Q: The target is an acyl carrier protein from Hyphomicrobiales: MNVREAVEDAMRQVFPSFTGPVPNELSAADVPGWDSFAHVRLMFEIESRLGCEIDVTQTYEFQDVGELMTHLAGLKHG

The starting nanobody is: EVQLVESGGGLVQPGGSLRLSCAASGGTSIIIMMGWFRQAPGKEREFVAAIRPSSGRTAYADSVKGRFTISADNSKNTAYLQMNSLKPEDTAVYYCAKVDEGNRYDWGQGTLVTVSS

The two are predicted to dock like this:
């Protein structure tokens, strides 16, 4: 499962009422319910799909999904 | 309705220890994640630790790694936070949170931890 597929699939599970597209520019402000705890849950769901551990604290600063996916791509190759 | 009850906060000297508890009661839903967050005066609420009880997967903020340990008792829907080697910068209101299978999120009312000489 590639990074984009993992992120999109996890977001649909964590935010089931959010049915819109997941473009790179999507931010937490665009998704109802994406608070700090939901963010941790989202990272746990993504990491289980990718088979790697995500350091959640490094992901709080990202402005959008595009920055998140760039970070995750680095984890898969590192 | 599910209620989260935090306990164990208080005043402690630097280098001391506290154990926080968060019990979830009143519901029958399976809890899929529990976590601890904290908020110091004038600061945003920040992540401290989380656990997925079914797998035992834990995550910690860098500022608490090696000093704090989160654990869970699945049979009691309770999470614990063992806080060792406490520092003045750990002073905050600590909040418990959980999410269940129905995507229902709940937060506790908070328990104050003060680390001061």
């Amino acid at each position: 499962m590639n990074v984009r597929e993992a992120v999109e699939d996890a977001m649909r599970q964590v935010f089931p009422s959010f049915t819109g597209p997941v473009p790179n520019e999507l931010s937490a402000a665009d998704v109802p319910g994406w608070d700090s705890f939901a963010h941790v849950r989202l990272m746990f769901e993504i990491e289980s799909r990718l088979g790697c551990e995500i350091d959640v604290t490094q992901t709080y600063e990202f402005q959008d999904v595009g920055e998140l996916m760039t970070h995750l791509a680095g984890l898969k190759h590192g | 309705e599910v209620q989260l009850v935090e306990s164990g906060g208080g005043l402690v000297q630097p280098g001391g220890s506290l154990r926080l508890s968060c019990a979830a009661s009143g519901g029958t839903s399976i809890i899929i994640m529990m976590g601890w967050f904290r908020q110091a005066p004038g600061k945003e609420r920040e992540f401290v630790a989380a656990i997925r009880p079914s797998s035992g997967r834990t995550a910690y903020a860098d500022s608490v790694k090696g000093r704090f340990t989160i654990s869970a008792d699945n049979s009691k829907n309770t999470a614990y936070l063992q806080m060792n080697s406490l520092k003045p910068e750990d002073t905050a209101v600590y909040y418990c949170a959980k999410v269940d299978e129905g995507n229902r999120y709940d937060w506790g009312q908070g328990t104050l931890v003060t680390v001061s000489s």

A: All structures and outcomes here are computed predictions, not measurements.

Q: Numbering sequentially along each chain, what does V99N/Y105D in the binder's CDR3 do?

A: It is a predicted gain and becomes the current lead. Asp105 turns tyrosine's hydrogen bond with target Arg41 into a salt bridge, while Asn99, like valine, rests against target Phe37 and Arg41. The charge pairing may outweigh repulsion from nearby target Asp35, though neither substitution is tested alone.

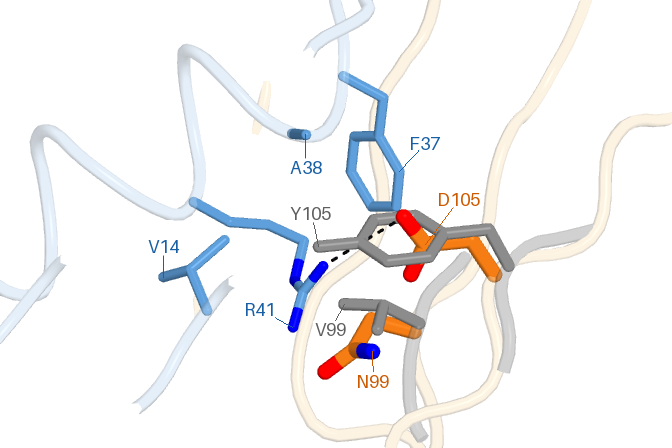
V99N/Y105D beside target Phe37 and Arg41, with old side chains gray, new ones orange and target residues blue. The close-ups each come from a single predicted structure, whose polar contacts are dashed; the text follows the consensus of the predictions, so the two can differ.

Q: What about G35A/N103M, in CDR1 and CDR3?

A: This variant is computed to be unfavorable. Ala35 makes fuller contact with target Phe37, but methionine cannot replace Asn103's hydrogen bond to target Arg41, a plausible cost.

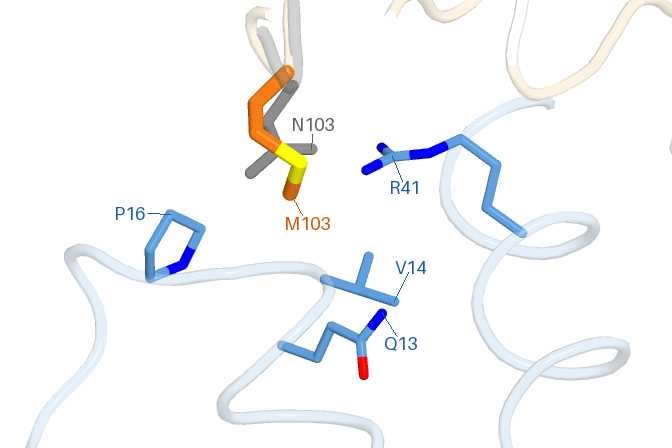
N103M near target Gln13 and Arg41.

Q: And M33R/R52T/A59L/N103D, across all three loops?

A: That is a large predicted loss, with no reliable binding arrangement. Possibly Arg33 is repelled by target Arg41, while Thr52 cannot keep arginine's salt bridge to target Glu45.

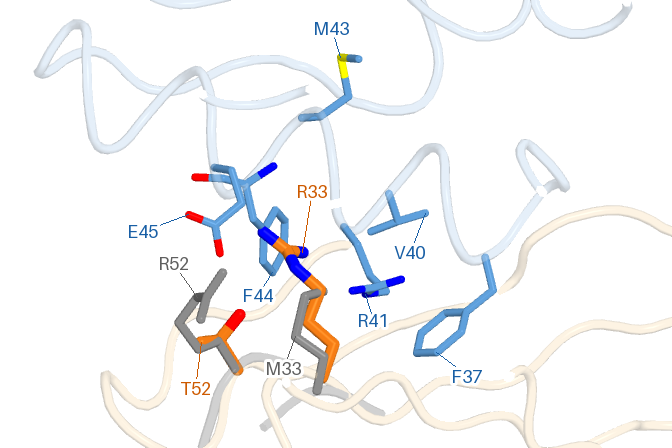
M33R/R52T laid onto the earlier pose, near target Arg41, Phe44 and Glu45.

Q: How does G35D/R52L/A97L/D105E fare?

A: It is computed to be strongly unfavorable, and its placement is uncertain. It removes the positive partner of target Glu45 and adds charge and bulk where small residues meet target Phe37; either could hurt.

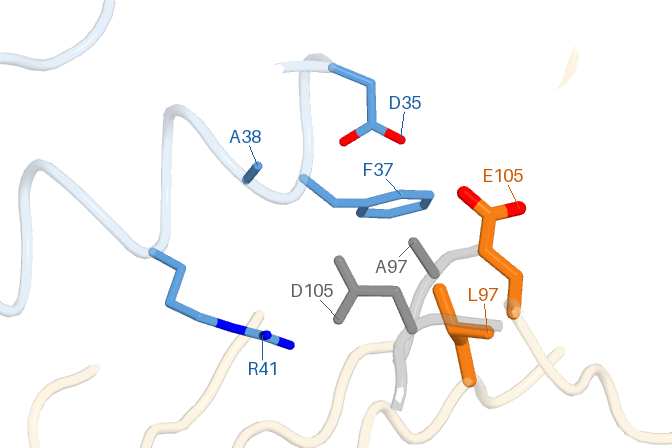
A97L/D105E near target Asp35, Phe37 and Arg41.

Q: What happens with two tyrosines, R57Y/N99Y?

A: A large predicted loss follows, leaving no dependable contacts to read. In the current lead, CDR2's Arg57 pairs with target Glu47 and hydrogen-bonds to the backbone of target Ile54, a role tyrosine probably cannot fill.

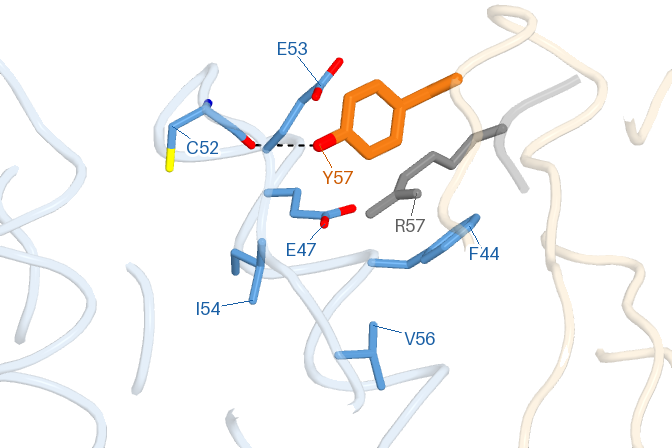
R57Y near target Glu47, Glu53 and Ile54.

Q: And I51F/N99W, in CDR2 and CDR3?

A: The pair is computed to be unfavorable. Phe51 makes no lasting target contact. Trp99 reaches further, to target Val14 and Ala38, but binder Asp105 loses its salt bridge to target Arg41, suggesting that the bulky ring disturbs it.

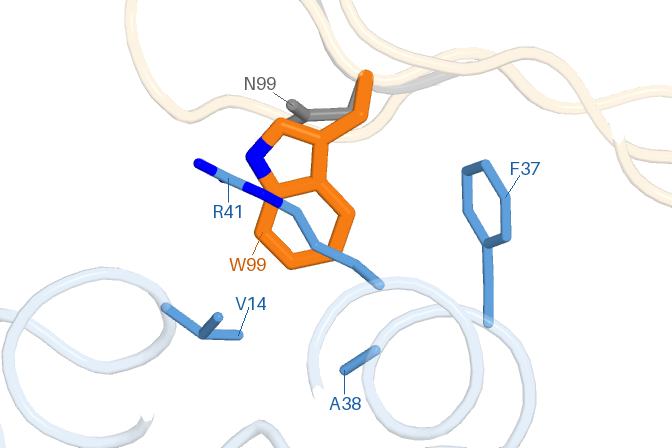
N99W among target Val14, Phe37, Ala38 and Arg41.

Q: What does R57M/N99A do?

A: It gives a predicted loss. Met57 still lies against target Phe44 but lacks arginine's salt bridge and backbone hydrogen bond, and Ala99 no longer reaches target Phe37. New hydrogen bonds from binder Asn103 apparently do not compensate.

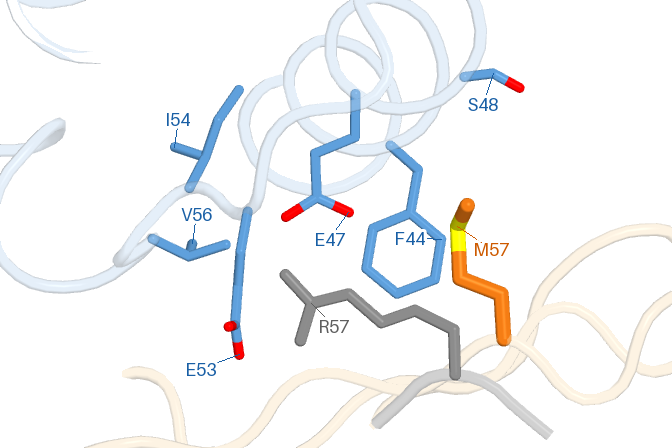
R57M near target Phe44, Glu47 and Ile54.

Q: How about K98R/N103D in CDR3?

A: The prediction is essentially unchanged, so the current lead stays. Either residue at 98 only grazes target Phe37. Asp103 gives up the hydrogen bond to target Arg41, so losing that bond alone may not explain G35A/N103M.

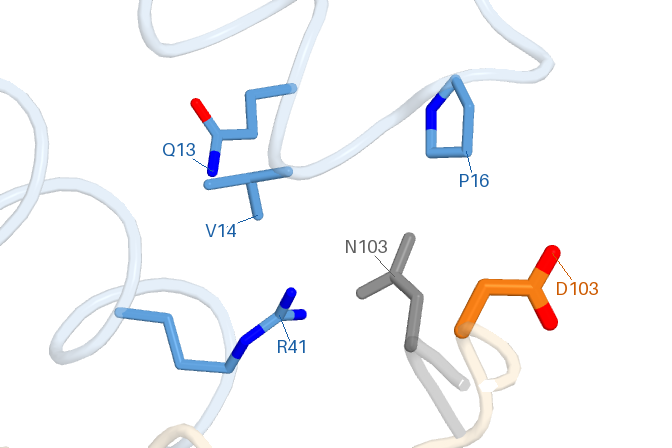
N103D near target Gln13 and Arg41.

Q: And A50V/R52Y/A59D/D105I?

A: This is computed to be strongly unfavorable, and no trustworthy complex emerges. Likely causes are removing the charged partners of target Glu45 and Arg41, and putting aspartate beside the target's nonpolar Phe44 and Val56.

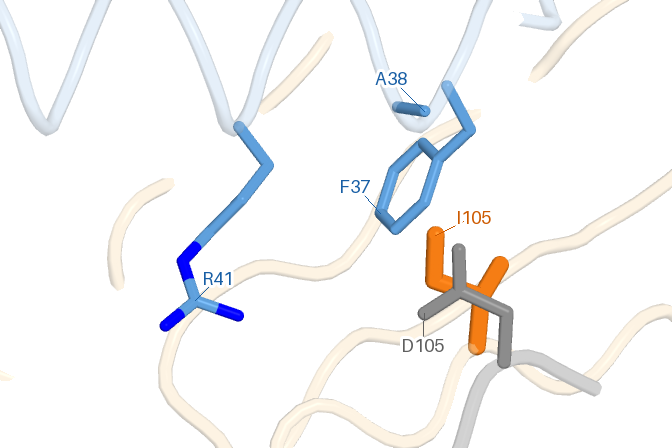
D105I near target Phe37, Ala38 and Arg41.

Q: What comes of A59Y/N103L?

A: The predicted loss is large. Tyr59 adds hydrogen bonds to the target backbone from Ile54 to Val56, but binder Arg57 loses its own bond there, and Leu103 lets go of target Arg41. Tyrosine may be displacing a more useful neighbor.

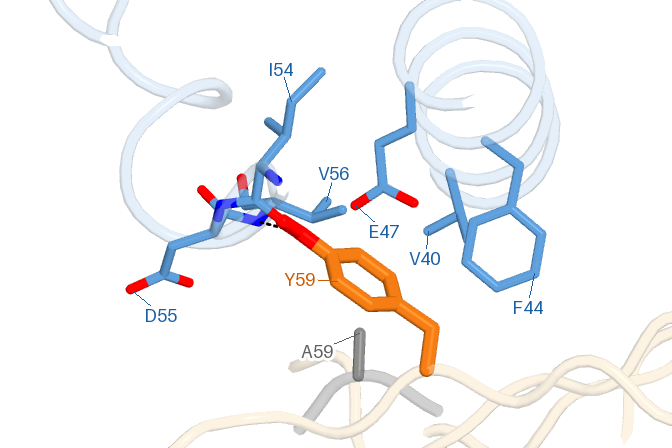
A59Y beside target Phe44, Ile54, Asp55 and Val56.

Q: What about shorter side chains, with M33A/R52N?

A: They bring a large predicted loss. Ala33 falls short of target Val40 and Phe44, which methionine covers, and Asn52 still meets target Phe44 but forms no salt bridge with Glu45. Both changes could contribute.

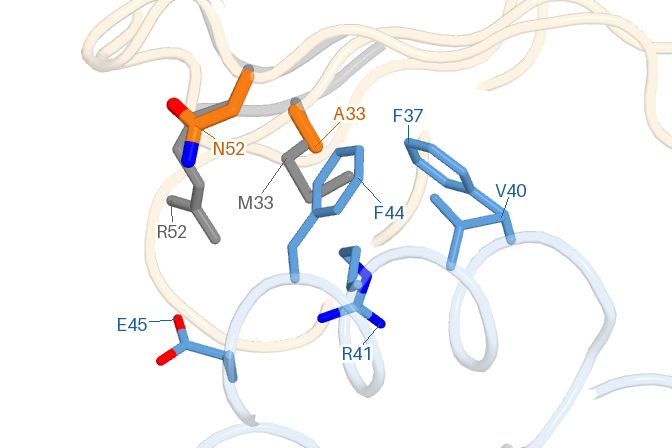
M33A/R52N near target Val40, Phe44 and Glu45.

Q: And A50N/D105R?

A: It is computed to be strongly unfavorable, with the binding geometry unresolved. Arg105 would face the like-charged target Arg41, and Asn50 would bring a polar group toward target Val40 and Phe44, both plausible mismatches.

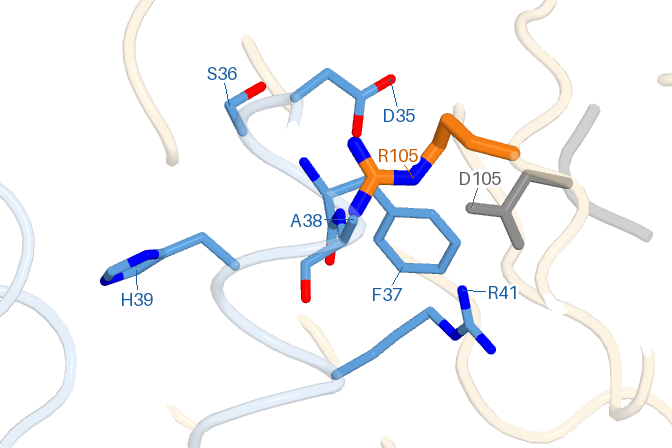
D105R laid onto the earlier pose, near target Asp35, Phe37 and Arg41.

Q: How does M33V/M34W in CDR1 fare?

A: It is computed to be favorable, and both substitutions are carried forward. Val33 keeps nonpolar contact with target Phe37, Arg41 and Phe44 but loses Val40, while Trp34, like methionine, only brushes target Phe37. Binder Ala50 now meets target Phe44, and the backbone of binder Tyr60 hydrogen-bonds to target Thr57, suggesting a subtly different fit.

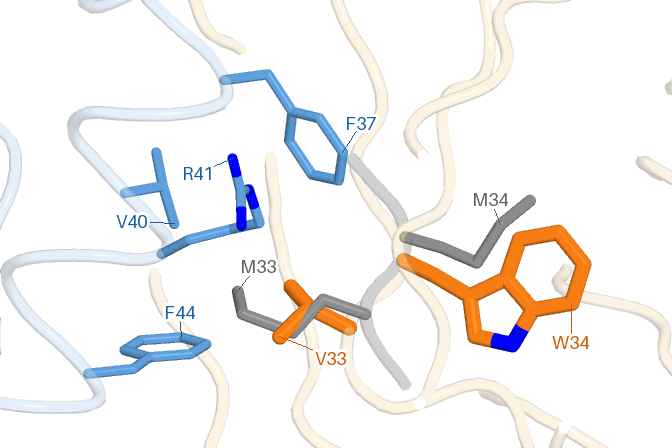
M33V/M34W near target Phe37, Val40, Arg41 and Phe44.

Q: What about S29A/G56N, in CDR1 and CDR2?

A: It is computed to be about neutral and is not kept. Neither position steadily touches the target, before or after.

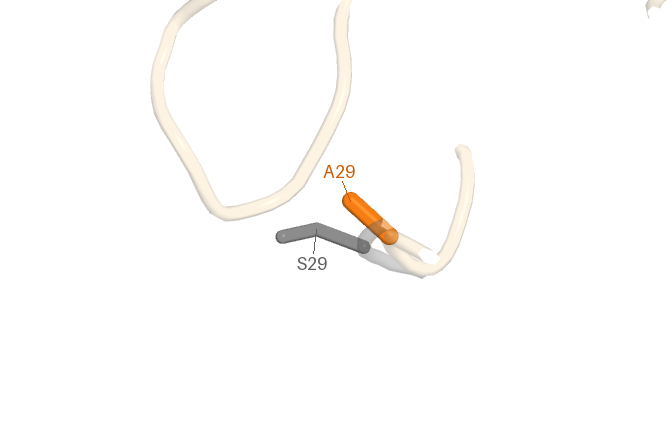
S29A, with no target residue close enough to draw.

Q: And V33A/R57T/A59G/N103Y?

A: This variant is a large predicted loss. Thr57 lacks the salt bridges that Arg57 now makes with target Glu47 and Glu53, as well as its backbone hydrogen bond. Ala33 and Gly59 withdraw from target Phe44, and Tyr103's contact with target Pro16 seems a poor exchange.

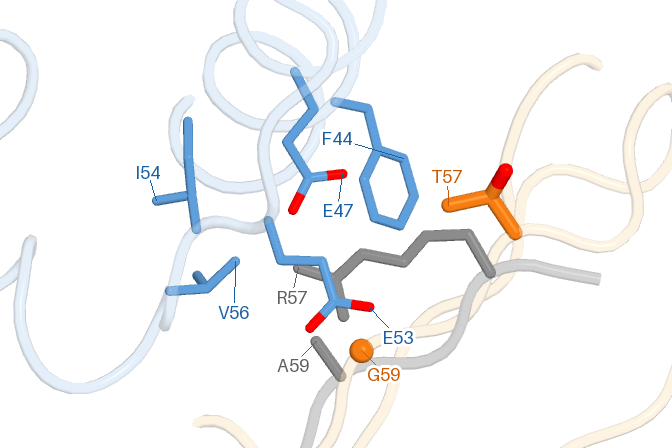
R57T/A59G near target Phe44, Glu47 and Glu53.

Q: What does A97I/D105N do in CDR3?

A: It is computed to be unfavorable. Both positions still touch target Phe37, but neutral Asn105 forfeits the salt bridge to target Arg41. Binder Trp107 also leaves target Phe37, perhaps crowded by isoleucine.

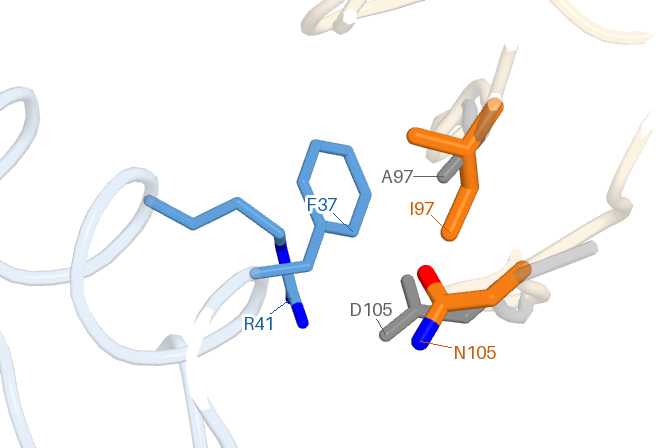
A97I/D105N beside target Phe37 and Arg41.

Q: And N99I/N103D, in the same loop?

A: The result is a predicted loss. Ile99 keeps asparagine's contacts, and Asp103 gains a salt bridge to target Arg41 as binder Asp105 loses its own. Position 105 may be the better place for that charge.

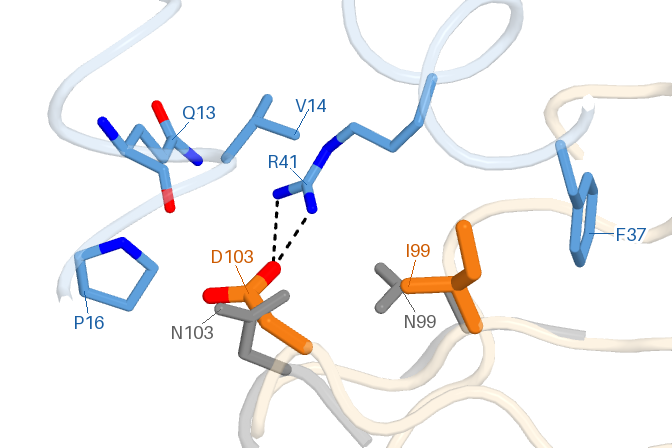
N99I/N103D near target Phe37 and Arg41.

Q: How about I30T/I32T/P53L/A59P, in CDR1 and CDR2?

A: This is a predicted gain and becomes the current lead. Positions 30, 32 and 53 still make no steady target contact, and Pro59, like alanine, sits against target Phe44 and Val56. Elsewhere, binder Phe37 reaches target Val40, binder Arg52 hydrogen-bonds to target Phe44's backbone, and binder Trp107 to target Asp35. Binder Val33 leaves target Arg41, and the bond to target Thr57 disappears. The loops may settle differently, but the contacts single out no substitution.

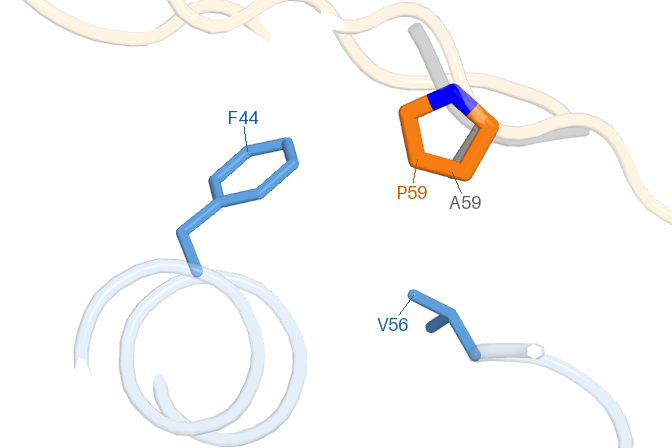
A59P beside target Phe44 and Val56.

Q: Which design is best overall?

A: The one carrying V99N/Y105D, M33V/M34W and I30T/I32T/P53L/A59P, a large predicted gain over the start with a confidently modelled interface. Its sequence is: EVQLVESGGGLVQPGGSLRLSCAASGGTSTITVWGWFRQAPGKEREFVAAIRLSSGRTPYADSVKGRFTISADNSKNTAYLQMNSLKPEDTAVYYCAKNDEGNRDDWGQGTLVTVSS

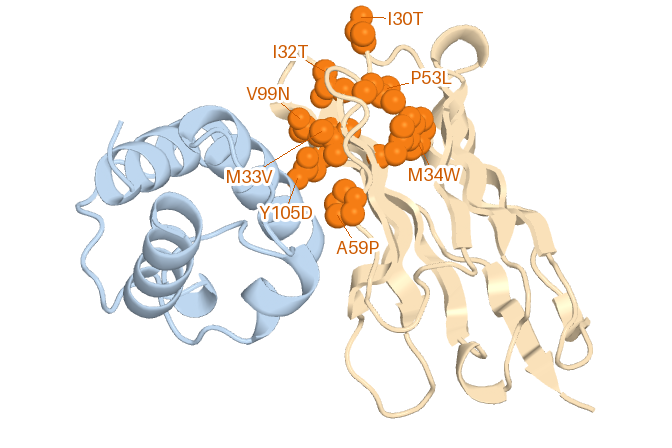
The final complex, with the target pale blue, the binder pale orange and side chains changed from the start as orange spheres.

Q: What does this target want from a binder?

A: The predictions favor nonpolar cover for target Phe37, Val40, Phe44 and Val56. The binder supplies it with compact Val33, Ala50, Pro59 and Ala97, and the framework aromatics Phe37, Phe47 and Trp107. Around that patch they favor complementary charges: binder Arg52 for target Glu45, binder Arg57 for target Glu47 and Glu53, and binder Asp105 for target Arg41, which also hydrogen-bonds to binder Asn99 and the more dispensable Asn103.

Because substitutions come in groups, individual roles are inferred. Still, the predictions argue against replacing binder Arg52, Arg57 or Asp105, shrinking position 33 to alanine, or putting large aromatics at 59 or 99, where added contacts can come at the expense of a neighbor's polar bonds.